# Nanobody substitutions against a cupin domain-containing protein

The target is a cupin domain-containing protein from the Terrabacteria group.

Target sequence: MRIYNNRNTHLFCGHWNGSPVEIGEAFLTEVSQTEVRHKHPYHEYYVVLEGEAELELEGQRVPLKAGSVVMVEPGEWHEVVAISAQGARWVIIKERSEPNSKIIQD

Starting nanobody, numbered sequentially along the chain: QVQLVQSGGGLVQAGGSLRLSCAASVRISDLFSMGWYRQAPGKQRELVADIFNDGDTQYADSGKGRFTISRDNAKNTVYLQMNRLKPEDTAVYYCHALIPSPGAVEAWGQGTQVTVSS

Predicted structure:
Amino acid sequence: MRIYNNRNTHLFCGHWNGSPVEIGEAFLTEVSQTEVRHKHPYHEYYVVLEGEAELELEGQRVPLKAGSVVMVEPGEWHEVVAISAQGARWVIIKERSEPNSKIIQD
Amino acid sequence: QVQLVQSGGGLVQAGGSLRLSCAASVRISDLFSMGWYRQAPGKQRELVADIFNDGDTQYADSGKGRFTISRDNAKNTVYLQMNRLKPEDTAVYYCHALIPSPGAVEAWGQGTQVTVSS
Repeated sequence: MRIYNNRNTHLFCGHWNGSPVEIGEAFLTEVSQTEVRHKHPYHEYYVVLEGEAELELEGQRVPLKAGSVVMVEPGEWHEVVAISAQGARWVIIKERSEPNSKIIQD
Repeated sequence: QVQLVQSGGGLVQAGGSLRLSCAASVRISDLFSMGWYRQAPGKQRELVADIFNDGDTQYADSGKGRFTISRDNAKNTVYLQMNRLKPEDTAVYYCHALIPSPGAVEAWGQGTQVTVSS
């Protein structure tokens, strides 16, 4: 099974290894390490393992705290807008892994 | 943002060859993969070839044995050599990069037309 693995980021499964579901995790300290504002036609889950961050979801700030699970519904605009000074670790689960599925606002 | 700038493409007779190039705005060794997808009129965008950060490659059946993907890390560029082209290879070819993030992030080139005449 082909995975991406470096110190701070792990991409465990997705279209690159034949998985229908996409799962990855990372430890992040800066918002610039995260995706720009985007949407896609499937559910996505943030599972927060440590630290704190904030997700902007359709114009509302949603806290990402250790132990939180946040679901993004299909078509909802979202982006991480803040990460605590000590950093945060979360898992992203996407119900589908489709390389041409994201829409970026611009 | 990762920028992908494509070059190559054009019109070629069946049996001919083309080489596509794609230059990345970042070190390609920092990406999980780079490669090409293609889209013919009325069809979905489909994988053509990938090269991964460890140098491993994968090819769609439609181009296997005729197409070769390669990279030059010093130039941050990947290449698709397309030989023995057929009219069925006519499509817009898009460079693709898979960027490491908790959820994988995709970057796309602008697309280049490849037209294979009989």

All structures and binding effects described here are computed predictions, not measurements.

## Trial 1: N53->L

The binder's N53, in CDR2, only grazes target Y4. Leucine here is predicted to weaken binding greatly, and the starting design remains the baseline. The complex cannot be modelled reliably. So slight a contact does not explain the loss, though asparagine may support the loop's shape.

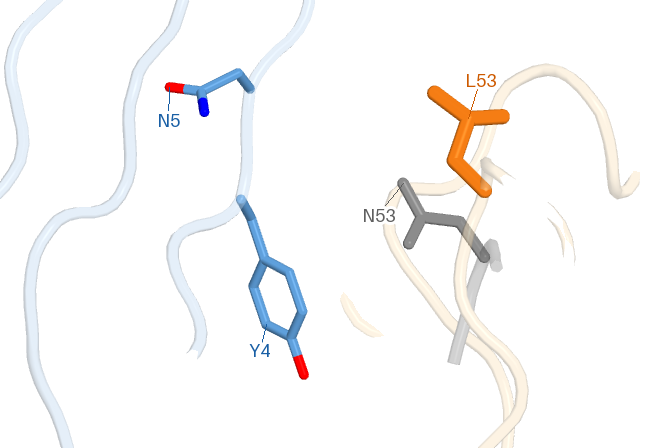
N53->L near target Y4 and N5, with the old side chain in gray, the new one in orange and target residues in blue. The close-ups each come from a single predicted structure, whose polar contacts are dashed; the text goes by what most predictions agree on, which may be fewer bonds.

## Trial 2: L98->I/G103->D

In CDR3, L98 rests against target W16, while G103 lightly brushes target L11, E22, E35, I92 and K94. The pair outperforms the baseline in silico and replaces it.

I98 touches both H15 and W16 of the target. D103 lies against target I92 and forms salt bridges with K94 and K102, despite the nearby negative charges of E22, E35 and E44. Binder P102 also gains a backbone hydrogen bond with target E25. Charge pairing plausibly helps, but neither substitution can be credited alone.

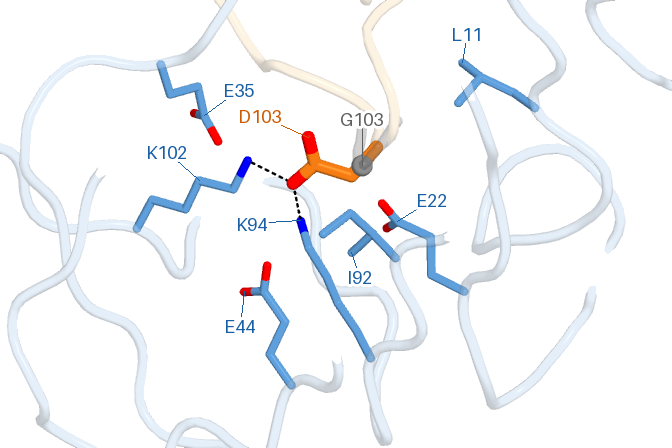
G103->D among target E22, E35, E44, I92, K94 and K102.

## Trial 3: P100->T

CDR3 residue P100 leans on target Y4. With threonine, computed binding goes down sharply. No dependable binding mode emerges, perhaps because proline's ring both covers the tyrosine and restrains the loop.

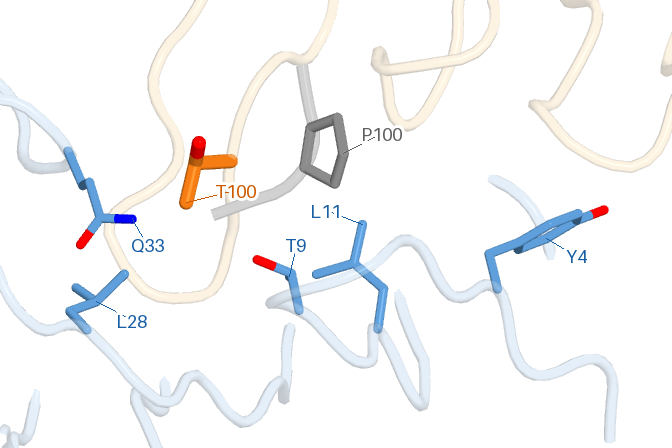
P100->T near target Y4, T9 and L11.

## Trial 4: P102->V

P102 in CDR3 nestles among target E25, A26, L28, W90 and I92, its backbone hydrogen-bonded to E25. The valine variant is superior by the score and becomes the baseline. It keeps the same contacts, so they do not explain the gain. A branched side chain may fit this largely hydrophobic strand surface better.

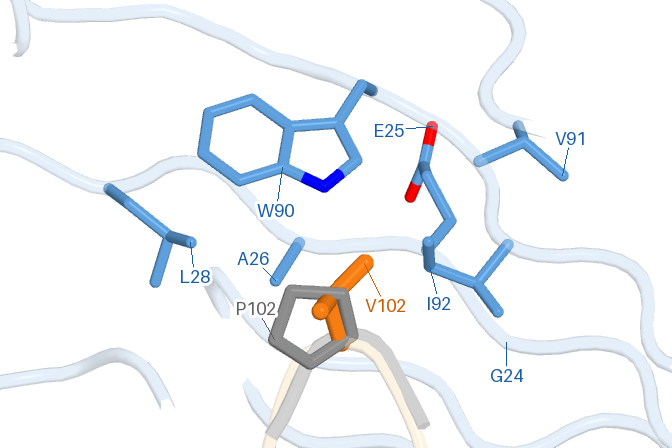
P102->V against target E25, A26, L28, W90 and I92.

## Trial 5: F52->P

The CDR2 residue F52 lies against target R2 and W16. Proline underperforms badly in silico. The binder's placement becomes uncertain, probably because proline removes the aromatic surface and may distort the backbone.

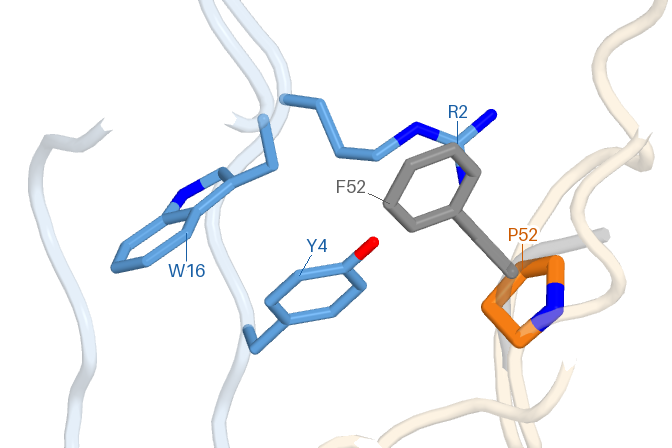
F52->P beside target R2 and W16.

## Trial 6: A104->V

A104 in CDR3 touches target W16, and its backbone hydrogen-bonds to target E22 and K102. Valine is predicted to weaken binding severely. The modelled complex is unreliable; the extra bulk may prevent the close approach those hydrogen bonds need.

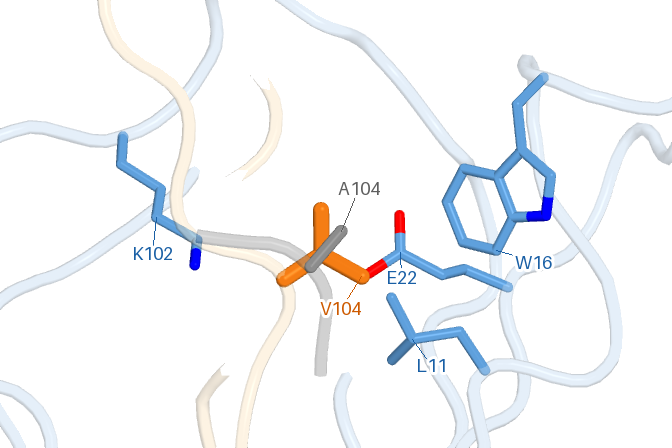
A104->V near target W16, E22 and K102.

## Trial 7: D103->E

Binder D103 touches target I92 and pairs with K94 and K102, close to the acidic E22, E35 and E44. Computed binding goes up with glutamate, which is carried forward.

E103 keeps both salt bridges and is no longer close to target E35, so the longer side chain likely reaches the lysines with less repulsion. Binder V102 gains contact with target V91 but loses its backbone hydrogen bond to E25.

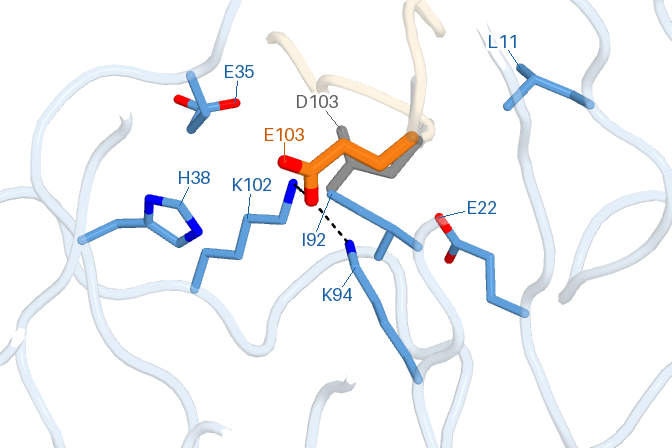
D103->E among target E22, E35, I92, K94 and K102.

## Trial 8: P100->Q

Glutamine replaces the CDR3 proline that rests on target Y4. The result is far inferior by the score.

Q100 touches target T9 instead. Binder F32 in CDR1 likewise trades target I3 and Y4 for T9, and binder F52 leaves target R2. New salt bridges from binder D54 and D56 to target R7 evidently do not compensate. Proline may be holding this side of the interface in register.

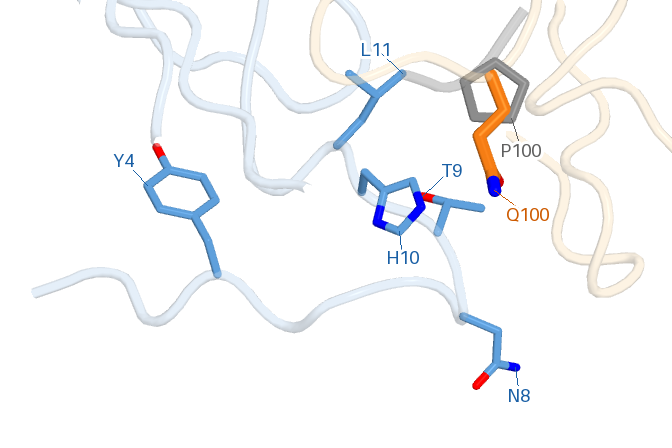
P100->Q near target Y4 and T9.

## Trial 9: I98->T/V102->T

Binder I98 contacts target H15 and W16, and V102 sits among target E25, A26, L28, W90, V91 and I92. The double threonine variant underperforms the baseline by a wide margin in silico. It yields no trustworthy complex. Hydroxyls probably suit these mostly nonpolar contacts poorly, although the two effects cannot be separated.

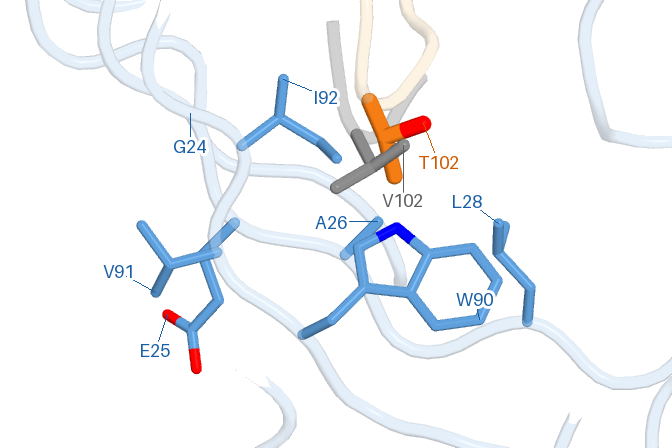
V102->T against target A26, L28, W90, V91 and I92.

## Trial 10: V102->P

This substitution restores the original proline where V102 meets target E25, A26, L28, W90, V91 and I92. Computed binding drops steeply.

P102 keeps all of these but V91. Binder S101 loses its hydrogen bond to the backbone of target Q33, and binder E103 comes near the like-charged target E35. Valine's advantage may therefore lie partly in how it lets its neighbors sit.

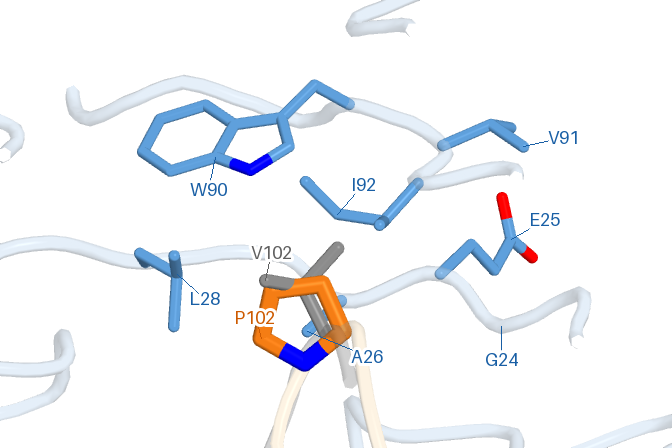
V102->P against target L28, W90, V91 and I92.

## Trial 11: Q58->F

Q58 in CDR2 makes only glancing contact with target W16. Phenylalanine is predicted to weaken binding substantially.

F58 finds no lasting partner. Binder F52 loses target W16, binder H96 loses target P99, and binder E103 sits near target E35 instead of E22. The harm appears indirect, with the ring unsettling other contacts.

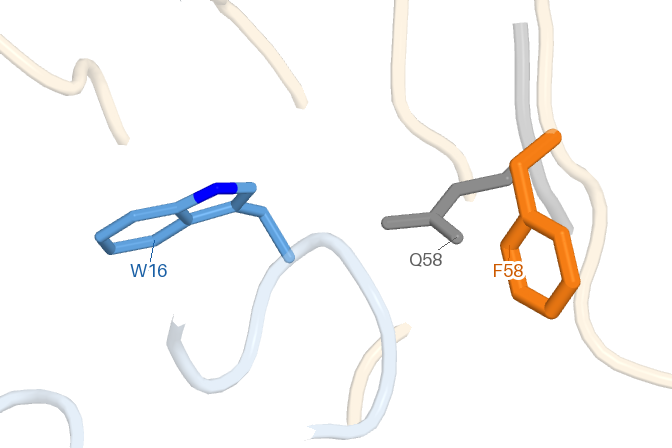
Q58->F near target W16.

## Trial 12: F52->E/A104->F

Binder F52 touches target R2 and W16, while A104 touches W16 and hydrogen-bonds through its backbone to target E22 and K102. Together, the substitutions are markedly inferior by the score.

The binder shifts. E52 forms a salt bridge with target R2 but leaves W16, and binder D56 loses its own bridge to R2. F104 contacts target H15 and W16 but drops the K102 bond. Binder F32 moves from target I3 and W16 to N5, N6 and T9. Either substitution could be responsible.

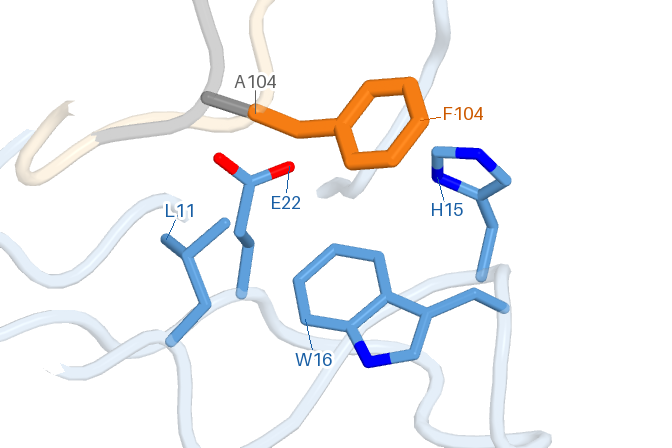
A104->F near target H15, W16 and E22.

## Trial 13: A104->P

Here proline takes the place of A104, which contacts target W16 and, through its backbone, E22 and K102. Computed binding falls heavily, and no credible arrangement is found. Proline is bulkier than alanine and has no backbone NH to donate, so it probably disrupts this close, hydrogen-bonded fit.

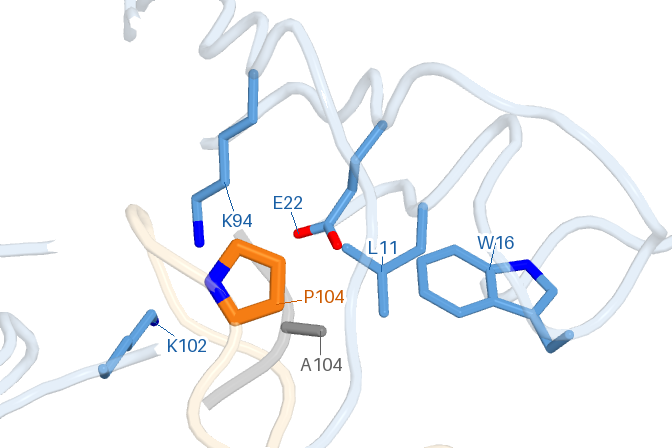
A104->P near target W16, E22 and K102.

## Trial 14: V105->I

V105 in CDR3 just reaches target E35 and K102. Isoleucine is predicted to strengthen binding and joins the baseline. I105 settles against target loop residues T34 and E35, suggesting that its extra carbon closes a gap.

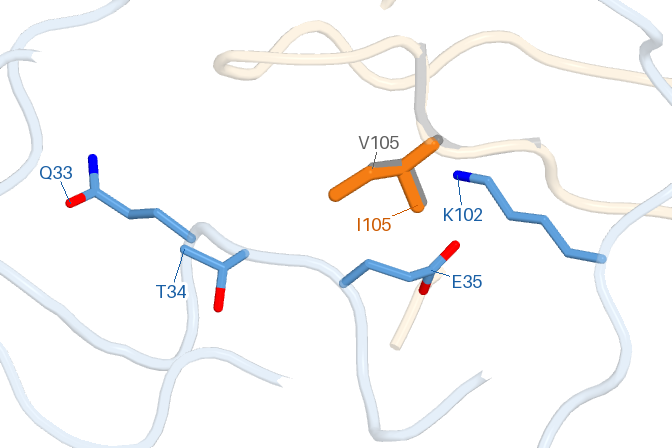
V105->I beside target T34, E35 and K102.

## Trial 15: I105->S

Binder I105, lying along target T34 and E35, is exchanged for serine. The variant strongly underperforms in silico.

S105 hydrogen-bonds to target E35 but gives up the packing. Binder E103 crowds that same acidic residue, binder V102 loses target E25 and V91, and binder F52 loses target W16. Nonpolar bulk seems more useful here than a hydrogen bond.

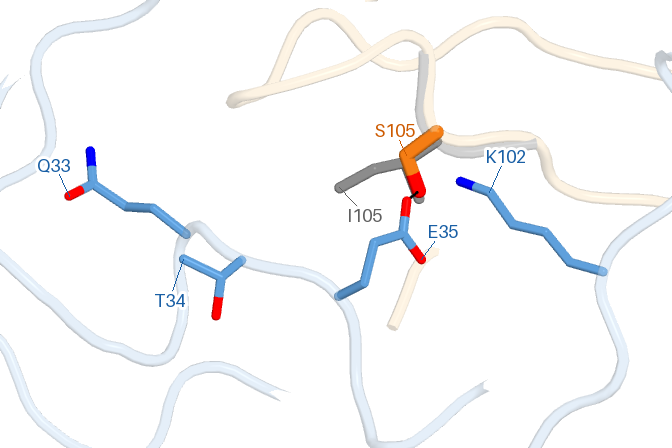
I105->S beside target T34 and E35.

## Trial 16: D56->A/T57->S

In CDR2, D56 forms a salt bridge with target R2, which T57 merely skims. Computed binding is essentially unchanged, and the baseline is kept. A56 retains only faint contact with R2, and S57 has no consistent partner. The bridge seems dispensable, unless the two substitutions offset each other.

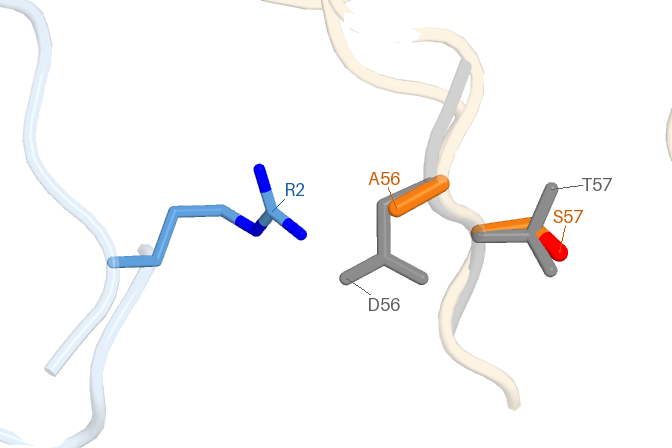
D56->A/T57->S near target R2.

## Trial 17: F52->Y

Tyrosine adds a hydroxyl to the binder ring that contacts target R2 and W16. The variant is about level by the score, so F52 stays. Y52 touches the same two residues, which suggests that the ring matters and the hydroxyl is simply tolerated.

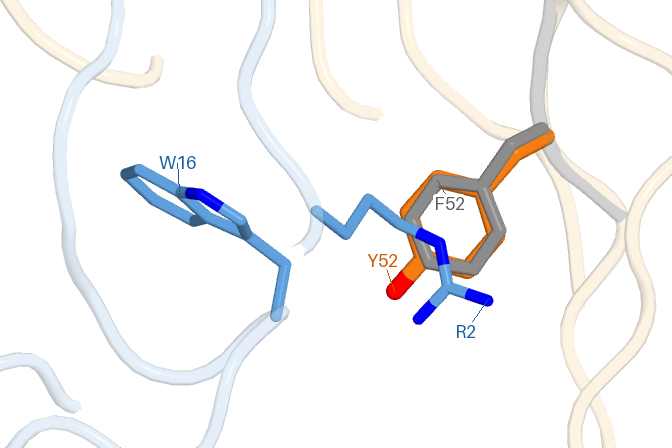
F52->Y beside target R2 and W16.

## Trial 18: Q58->S/P100->V

Binder Q58 lightly touches target R2 and W16, and P100 rests on target Y4. The pair is predicted to weaken binding greatly and is not kept. The binder has no well-defined placement. Losing proline would fit the other results at position 100, but Q58->S may contribute too.

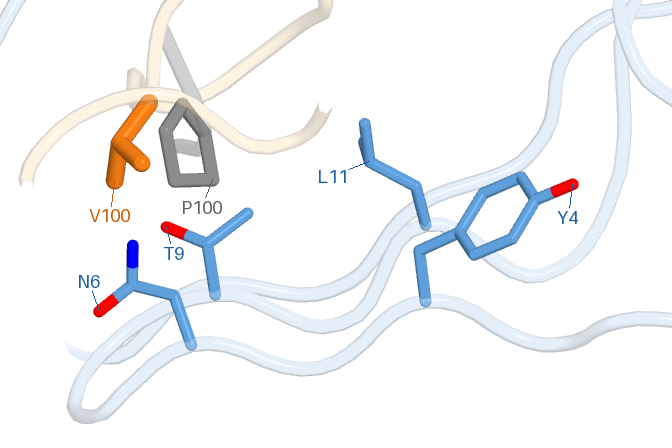
P100->V near target Y4, T9 and L11.

## The final design

The best design is the baseline from trial 14, carrying L98->I/P102->V/G103->E/V105->I, all in CDR3. It far outperforms the starting nanobody in silico, and its interface is modelled with confidence.

Final sequence: QVQLVQSGGGLVQAGGSLRLSCAASVRISDLFSMGWYRQAPGKQRELVADIFNDGDTQYADSGKGRFTISRDNAKNTVYLQMNRLKPEDTAVYYCHAIIPSVEAIEAWGQGTQVTVSS

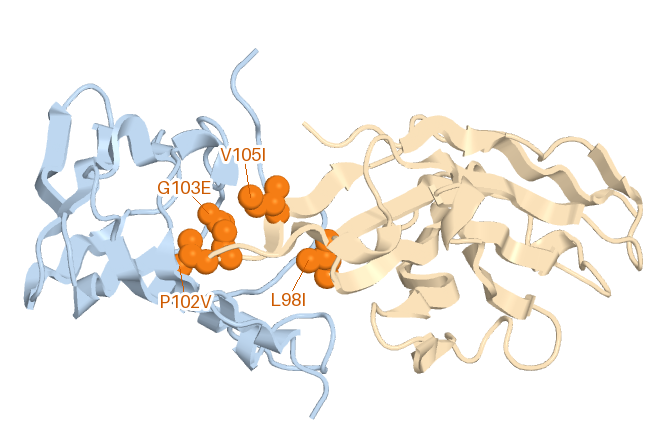
The final complex, with the target in pale blue, the binder in pale orange and the side chains that differ from the start as orange spheres.

## What this target wants from a binder

The predictions favor an interface carried mainly by CDR3. At binder position 102 they prefer valine, against target L28, W90, V91 and I92. Position 103 does best with glutamate, which reaches target K94 and K102 while staying clear of E35. Alanine at 104 fits beside target W16 with its backbone hydrogen bonds intact, and isoleucine at 105 covers target T34 and E35. Proline is favored at 100, against target Y4. Isoleucine at 98 contacts target H15 and W16, though its benefit is never isolated.

Outside CDR3, position 52 favors an aromatic ring, phenylalanine or tyrosine, against target R2 and W16. Binder F32 covers target I3, Y4, L11 and W16, and framework residues Y37 and W108 meet target P99, but these positions are untested.

The predictions argue against replacing P100, enlarging A104, placing proline at 52, 102 or 104, and trading nonpolar CDR3 contacts for small polar side chains. Light contact does not make a position free to change: hydrophobic replacements for binder N53 and Q58 both sharply reduce computed binding.